The starting design is a nanobody that sits against an archaeal pilus assembly protein, mainly through CDR2 and CDR3. All structures and effects on binding described here are computed, not measured. Residues are numbered sequentially along each chain, not by an antibody scheme.

Target: MYADTDFFLALLKKNDWLKRNAERIYKNYKNEMWTSGLTLNELILISYREGNDPIEIVEKASRLIEIREPIIGTEGYLSACYLMKKYDMTPFDALHAVYCGKDAIISSDKKYDEIGLKRIKLEEK

Starting design: EVQLVESGGGLVQPGGSLRLSCAASGFTFRNYYMSWVRQAPGKGLEWVSYISPRGSTTNYADSVKGRFTISRDNSKNTLYLQMNSLRAEDTASYYCARNFLRPRVIDVWGQGTLVTVSS

Modelled complex:
């Protein structure tokens, strides 16, 4: 199952309101989880914006969950653009949906339900 | 210059209602997730709610579900929080916030508006 950046933020931030839910999901599914380099890119951007150490965040994320590097090609990027236009998705949300493919996605973003992905609901206990 | 300006705070009795507004300027409002965050006196920040760029997706903290409604009007660059069935524990400064990339990451804060719920 694919974890988006939202899951890592919930798990790694000290006072995130979804932290307990993220910890429960991690304990239950950690051996079945993966994410993409897109998540690492977002974590780097967020760390840069917040003035945090991106090396520390990337190292922590890479120890927690398998990182895969799927090749989505131009067709994958175009699919993300269509998702953005059709479903009110931000660029990274749409790209996560494309990288996720047919897997279930672990996220608090209800938009993934709307586009027909199977979602492990981070916001639910 | 990016600005978020909250209004609509005040004193209200328990069980009452208030509607907060946040006027946004200096950025393309319709492209951003927006959030409400609150801080009770002497306490840390508590995330309250977020809303997607067009308003199609909303989310709420358990403490406010069913009582608070987040909304936005992209034609007026304005974010709203309708607060019903207010309780003493809702007493806080309420901050409008712009999200960066993810609904739980904030890069711009408003100055806040005080809501006091007292009998």
């Amino acid at each position: 199952m694919y974890a988006d950046t939202d899951f890592f933020l919930a798990l790694l931030k000290k006072n995130d309101w979804l932290k307990r839910n993220a910890e429960r999901i991690y304990k239950n599914y950690k051996n079945e989880m993966w994410t993409s380099g897109l998540t690492l890119n977002e974590l780097i951007l967020i760390s840069y914006r917040e003035g945090n150490d991106p090396i520390e965040i990337v190292e922590k994320a890479s120890r927690l969950i398998e990182i895969r590097e799927p090749i989505i090609g131009t067709e994958g990027y175009l699919s993300a653009c269509y998702l953005m236009k059709k479903y009110d998705m931000t660029p990274f949300d749409a790209l996560h949906a494309v990288y996720c493919g047919k897997d279930a996605i672990i996220s608090s973003d209800k938009k993934y339900d709307e586009i027909g992905l199977k979602r492990i609901k981070l916001e639910e206990k | 210059e990016v600005q978020l300006v909250e209004s609509g705070g005040g004193l209200v009795q328990p069980g009452g209602s208030l509607r907060l507004s946040c006027a946004a300027s200096g950025f393309t409002f319709r492209n951003y997730y927006m959030s409400w965050v609150r801080q009770a006196p002497g306490k840390g920040l508590e995330w309250v709610s977020y809303i997607s760029p067009r308003g199609s997706t909303t989310n709420y903290a358990d403490s406010v579900k069913g009582r608070f409604t987040i909304s936005r009007d992209n034609s007026k660059n304005t974010l709203y929080l309708q607060m019903n069935s207010l309780r003493a524990e809702d007493t806080a400064s309420y901050y409008c916030a712009r999200n960066f990339l993810r609904p739980r990451v904030i890069d711009v804060w408003g100055q806040g508006t005080l809501v006091t719920v007292s009998s």

In CDR3, F100, L101 and V105 cover a helical patch formed by the target's L45, I46, R49 and F92. The binder's R102 forms salt bridges with target D4, E42 and D93, and its D107 pairs with target R49. Binder R104 and framework W47 both meet target W17. In CDR2, R54 and S56 engage the target's loop residue D88, while Y33 of CDR1 rests on target T90. Each design is compared with the reference, the best design so far, which is initially this one.

The first design changes P to S at position 53 and R to H at position 104, which is predicted to make it inferior to the reference in binding the target. Binder P53 only grazes target D88 and T90, whereas R104 lies along target D6, W17 and L18 and forms a salt bridge with D16. Histidine is shorter and mostly neutral, so it may not preserve that pairing. However, the variant has no reliable modelled placement, and the two mutations cannot be separated.

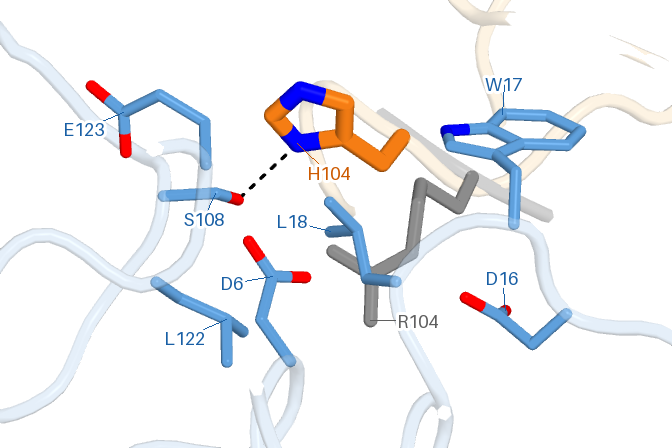
R to H at position 104 near target D16, W17 and L18, with the old side chain in gray, the new one in orange and target residues in blue. Dashes in these pictures mark polar contacts in a single prediction; the text goes by what most predictions agree on, which may be fewer bonds.

Carrying T to I at position 57 and R to G at position 104, the next design is expected to be a weaker binder than the reference. Isoleucine removes a hydroxyl from the edge of target K111, and glycine removes the entire side chain that reached target D16, W17 and L18. Either loss could matter, and the predicted complex is too uncertain to say which.

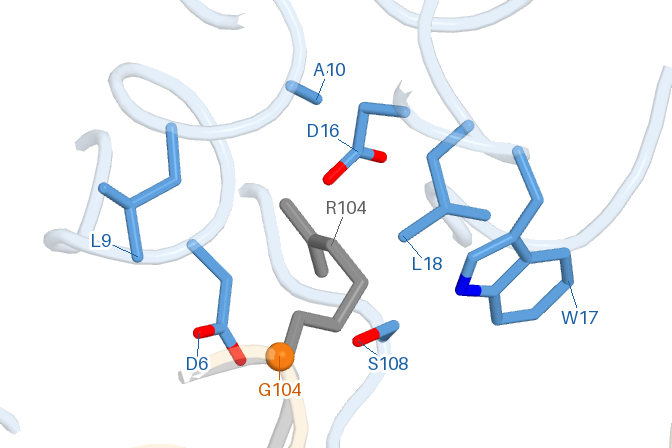
R to G at position 104, shown with target D6, D16, W17 and L18.

After a mutation of R to K at position 102, predicted binding is better than that of the reference. Lysine keeps the salt bridges to target D4, E42 and D93 and still lies against T5 and L9. Binder L101 gains contact with target E42 and I46, and F100 with target L45, although Y33 loses a hydrogen bond to target D93. The smaller cation may satisfy the acidic cluster while letting its hydrophobic neighbours settle closer. This design becomes the reference.

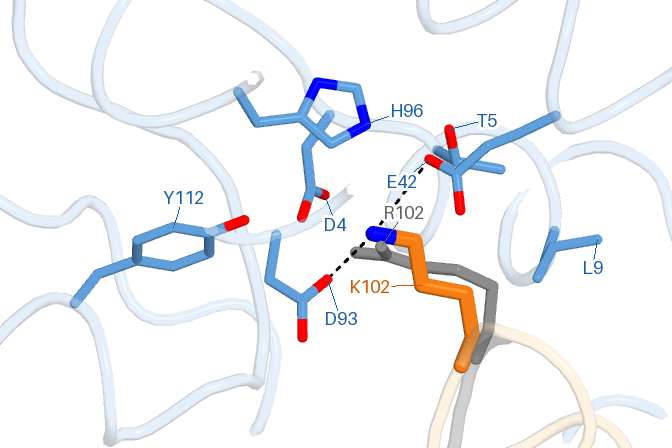
R to K at position 102 among target D4, E42 and D93.

For R to W at position 104, expected binding is much lower. In the reference, this arginine forms salt bridges with target D6 and D16 and lies against A10, W17 and L18. Tryptophan gives up the charge, and its bulky double ring may be hard to accommodate, although no dependable structure emerges to show this.

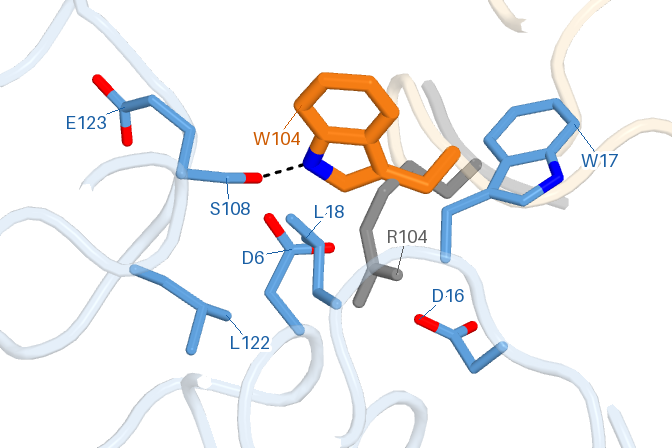
R to W at position 104 beside target D6, D16, W17 and L18.

In silico, affinity declines with S to L at position 56. The serine hydrogen-bonds to target D88 and K111, while leucine only rests against D88. Binder T57 also loses its hydrogen bond to target E114, and L101 its contact with target E42. This charged surface appears to favor a small polar side chain over a larger nonpolar one.

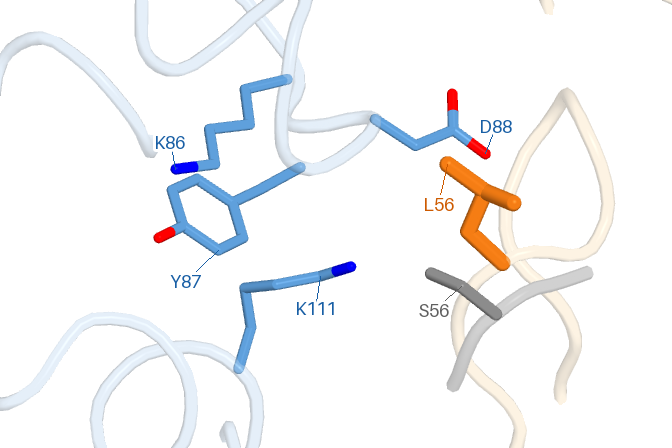
S to L at position 56, with target D88 and K111.

Changing F to L at position 100 is predicted to leave the binder inferior to the reference. Phenylalanine spans the target's L45, I46 and R49, but leucine reaches only R49. Binder D107 also loses its close packing with that arginine. The broad ring seems to be needed to cover the hydrophobic face of the helix.

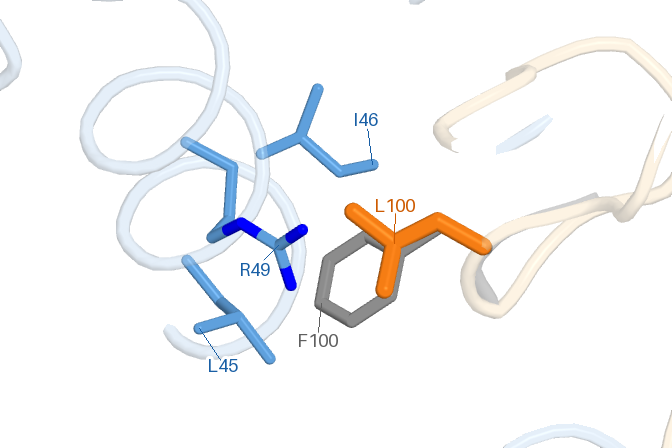
F to L at position 100 against target L45, I46 and R49.

With R to S at position 54, the design is predicted to be a weaker binder than the reference. The arginine forms a salt bridge with target D88 and hydrogen bonds to the backbone of target M84 and K85. Serine is left with only a marginal contact to target K111. Binder S52 and the backbone of G55 and S56 also lose hydrogen bonds to D88, which suggests that the arginine helps hold the whole CDR2 turn in place. A restored bond between binder Y33 and target D93 does not make up the difference.

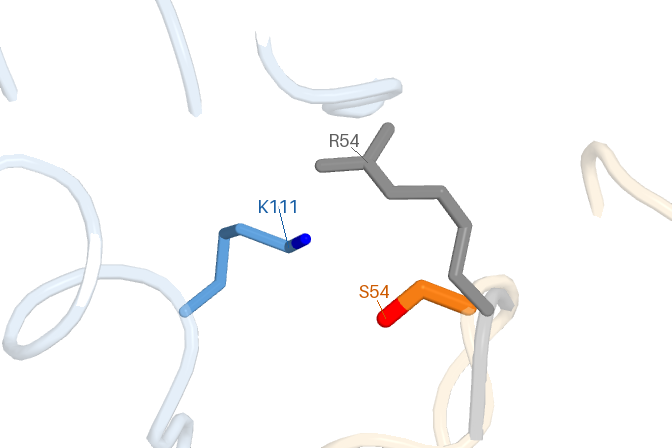
R to S at position 54 near target K111, with the old binder laid onto the new pose.

Modelled binding after P to K at position 53 is far worse than that of the reference. The proline makes only slight contact with target D88 and T90, so lost contacts hardly explain the result, and the variant cannot be placed with any certainty. A long, charged side chain may fit this spot poorly, even with an aspartate nearby.

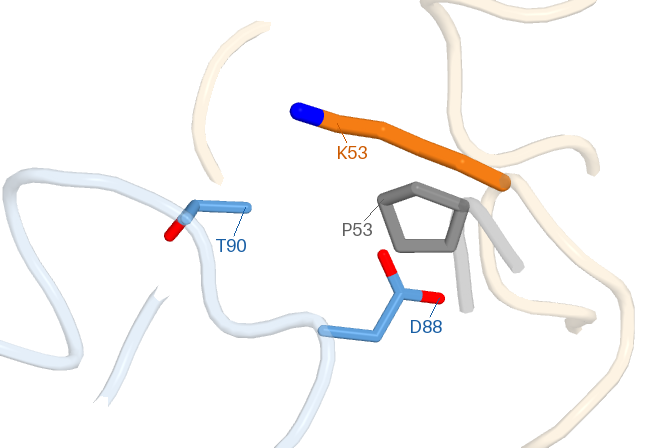
P to K at position 53 next to target D88 and T90.

For S to G at position 52, predicted binding is lower. The serine's hydrogen bond to target D88 disappears, and binder T57 loses its bonds to target K111 and E114. Binder R104 picks up contacts with target L9 and S108, but these do not compensate. Glycine may leave CDR2 too flexible to keep its polar contacts aligned.

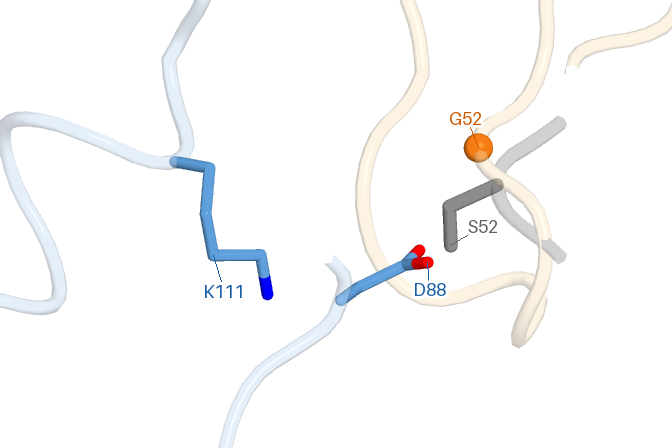
S to G at position 52, with target D88 and K111.

Computed affinity declines when Y to W at position 33 is combined with R to S at position 54. Tryptophan rests on target T90 as tyrosine does. This time S54 hydrogen-bonds to target D88, but the salt bridge and the bonds to the backbone of target M84 and K85 are gone, as are the backbone bonds from binder G55 and S56 to D88. Since the serine is unfavorable alone, the tryptophan's own effect remains unclear.

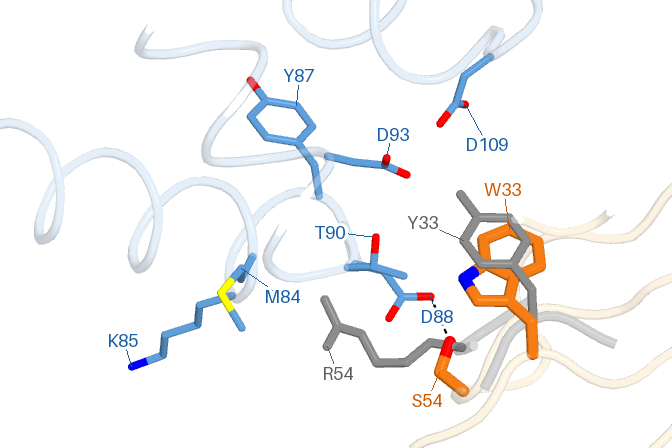
Y to W at position 33 and R to S at position 54, with target M84, K85, D88 and T90.

Together, P to V at position 53 and F to L at position 100 are expected to make the binder far inferior to the reference. The prediction yields no trustworthy arrangement of the two proteins. The leucine alone already uncovers target L45 and I46, but with a smaller penalty. Valine, which branches close to the backbone, may therefore add a cost of its own beside target D88 and T90.

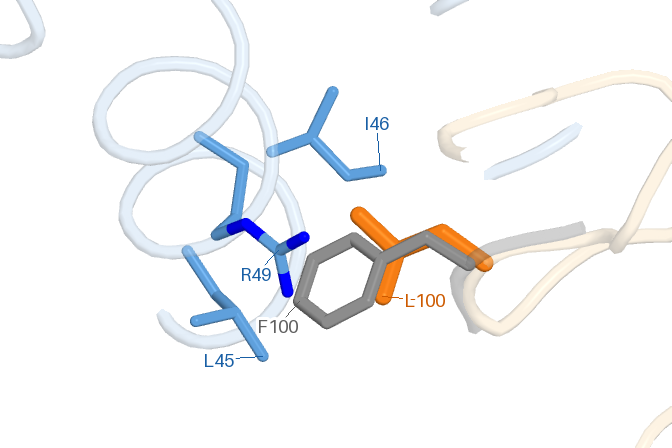
F to L at position 100, shown with target L45, I46 and R49.

Carrying S to G at position 56 and F to E at position 100, the design is predicted to be a much weaker binder than the reference. Glycine removes the hydroxyl that serves target D88 and K111. Glutamate could in principle pair with target R49, but it puts a charge where a ring covered L45 and I46. The complex is poorly defined, so the loss cannot be divided between the mutations.

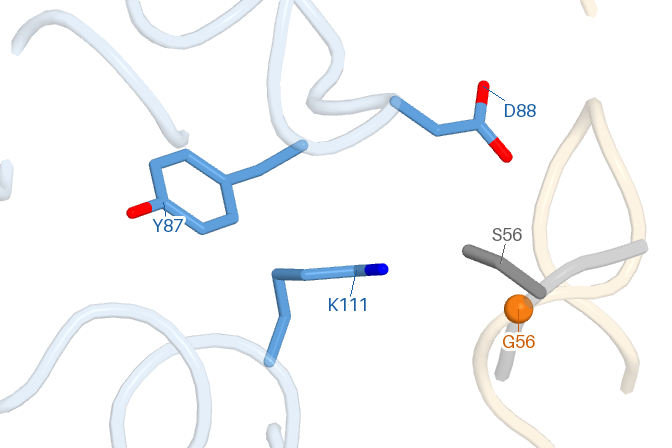
S to G at position 56 near target D88 and K111.

After R to Y at position 104, binding is predicted to be better than that of the reference. The salt bridges to target D6 and D16 are lost, but tyrosine stays against W17 and L18 and also reaches S108 and E123. The binder's framework engages target W17 further, through the V37 side chain and a backbone hydrogen bond from its own L45, and Y33 gains contact with target D109. A few contacts lapse, including that of binder K102 with target L9. A positive charge is thus dispensable here, and given the tryptophan result, the size and shape of the ring likely matter. This design becomes the reference.

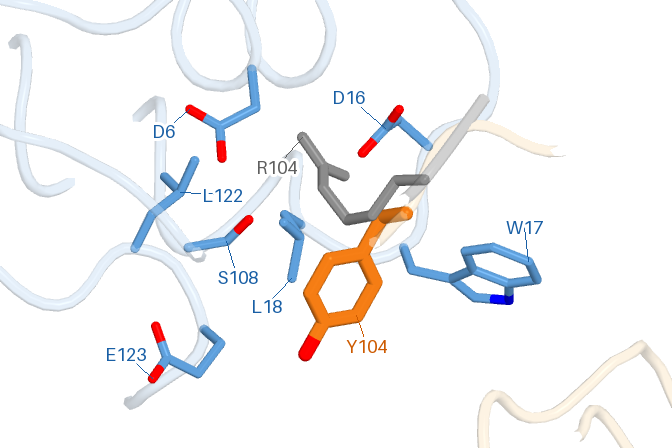
R to Y at position 104 among target W17, L18, S108 and E123.

For Y to N at position 33 with L to M at position 101, expected binding is much lower. In the reference, Y33 lies against target T90 and hydrogen-bonds to D109, while L101 sits on target L45 and I46. Asparagine may be too short to do the tyrosine's job, and flexible methionine may fit the helix less snugly. Without a credible modelled complex, neither explanation can be singled out.

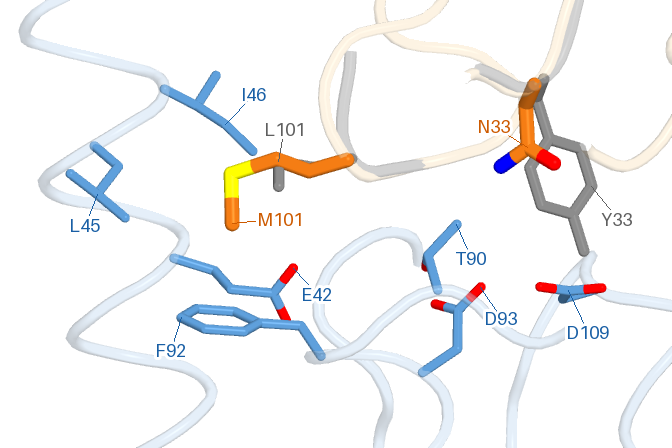
Y to N at position 33 and L to M at position 101, with target L45, I46, T90 and D109.

In silico, affinity improves with P to L at position 53 and V to T at position 105. Leucine makes full contact with target D88 and T90, which proline only skimmed. Threonine, like valine, stays at the fringe of target L9, I46 and E50. Binder S52 loses its hydrogen bond to target D88, and R54 its bonds to the backbone of target M84 and K85. The contacts point to the leucine as the likelier source of the gain, but no variant isolates it. Both mutations are kept.

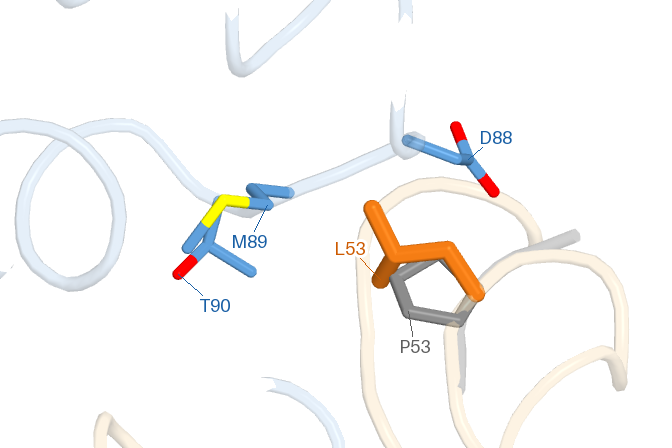
P to L at position 53 beside target D88, M89 and T90.

This last design is the best overall, carrying L53, K102, Y104 and T105. Its predicted binding is far better than that of the starting design, and its modelled interface is well defined.

Final design: EVQLVESGGGLVQPGGSLRLSCAASGFTFRNYYMSWVRQAPGKGLEWVSYISLRGSTTNYADSVKGRFTISRDNSKNTLYLQMNSLRAEDTASYYCARNFLKPYTIDVWGQGTLVTVSS

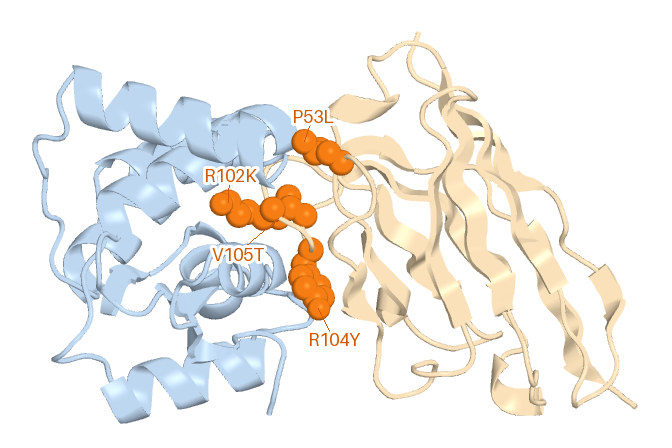
The whole final complex, with the target in pale blue, the binder in pale orange and side chains that differ from the start as orange spheres.

The predictions favor a binder whose CDR3 matches three different target surfaces. The helix bearing L45 and I46 suits an aromatic ring at binder position 100, with leucine retained at 101. The acidic cluster of D4, E42 and D93 suits a cation at 102, preferably lysine. The W17 and L18 loop suits tyrosine at 104, supported by the framework. Around target D88, T90 and K111, the predictions favor arginine at 54, serine at 52 and 56, and probably leucine at 53. The best design also keeps Y33 against target T90 and D109, and T57 bonded to target K111 and E114. The predictions argue against a smaller side chain at 100, tryptophan at 104, lysine at 53, and mutations that strip the polar side chains from positions 52, 54 and 56.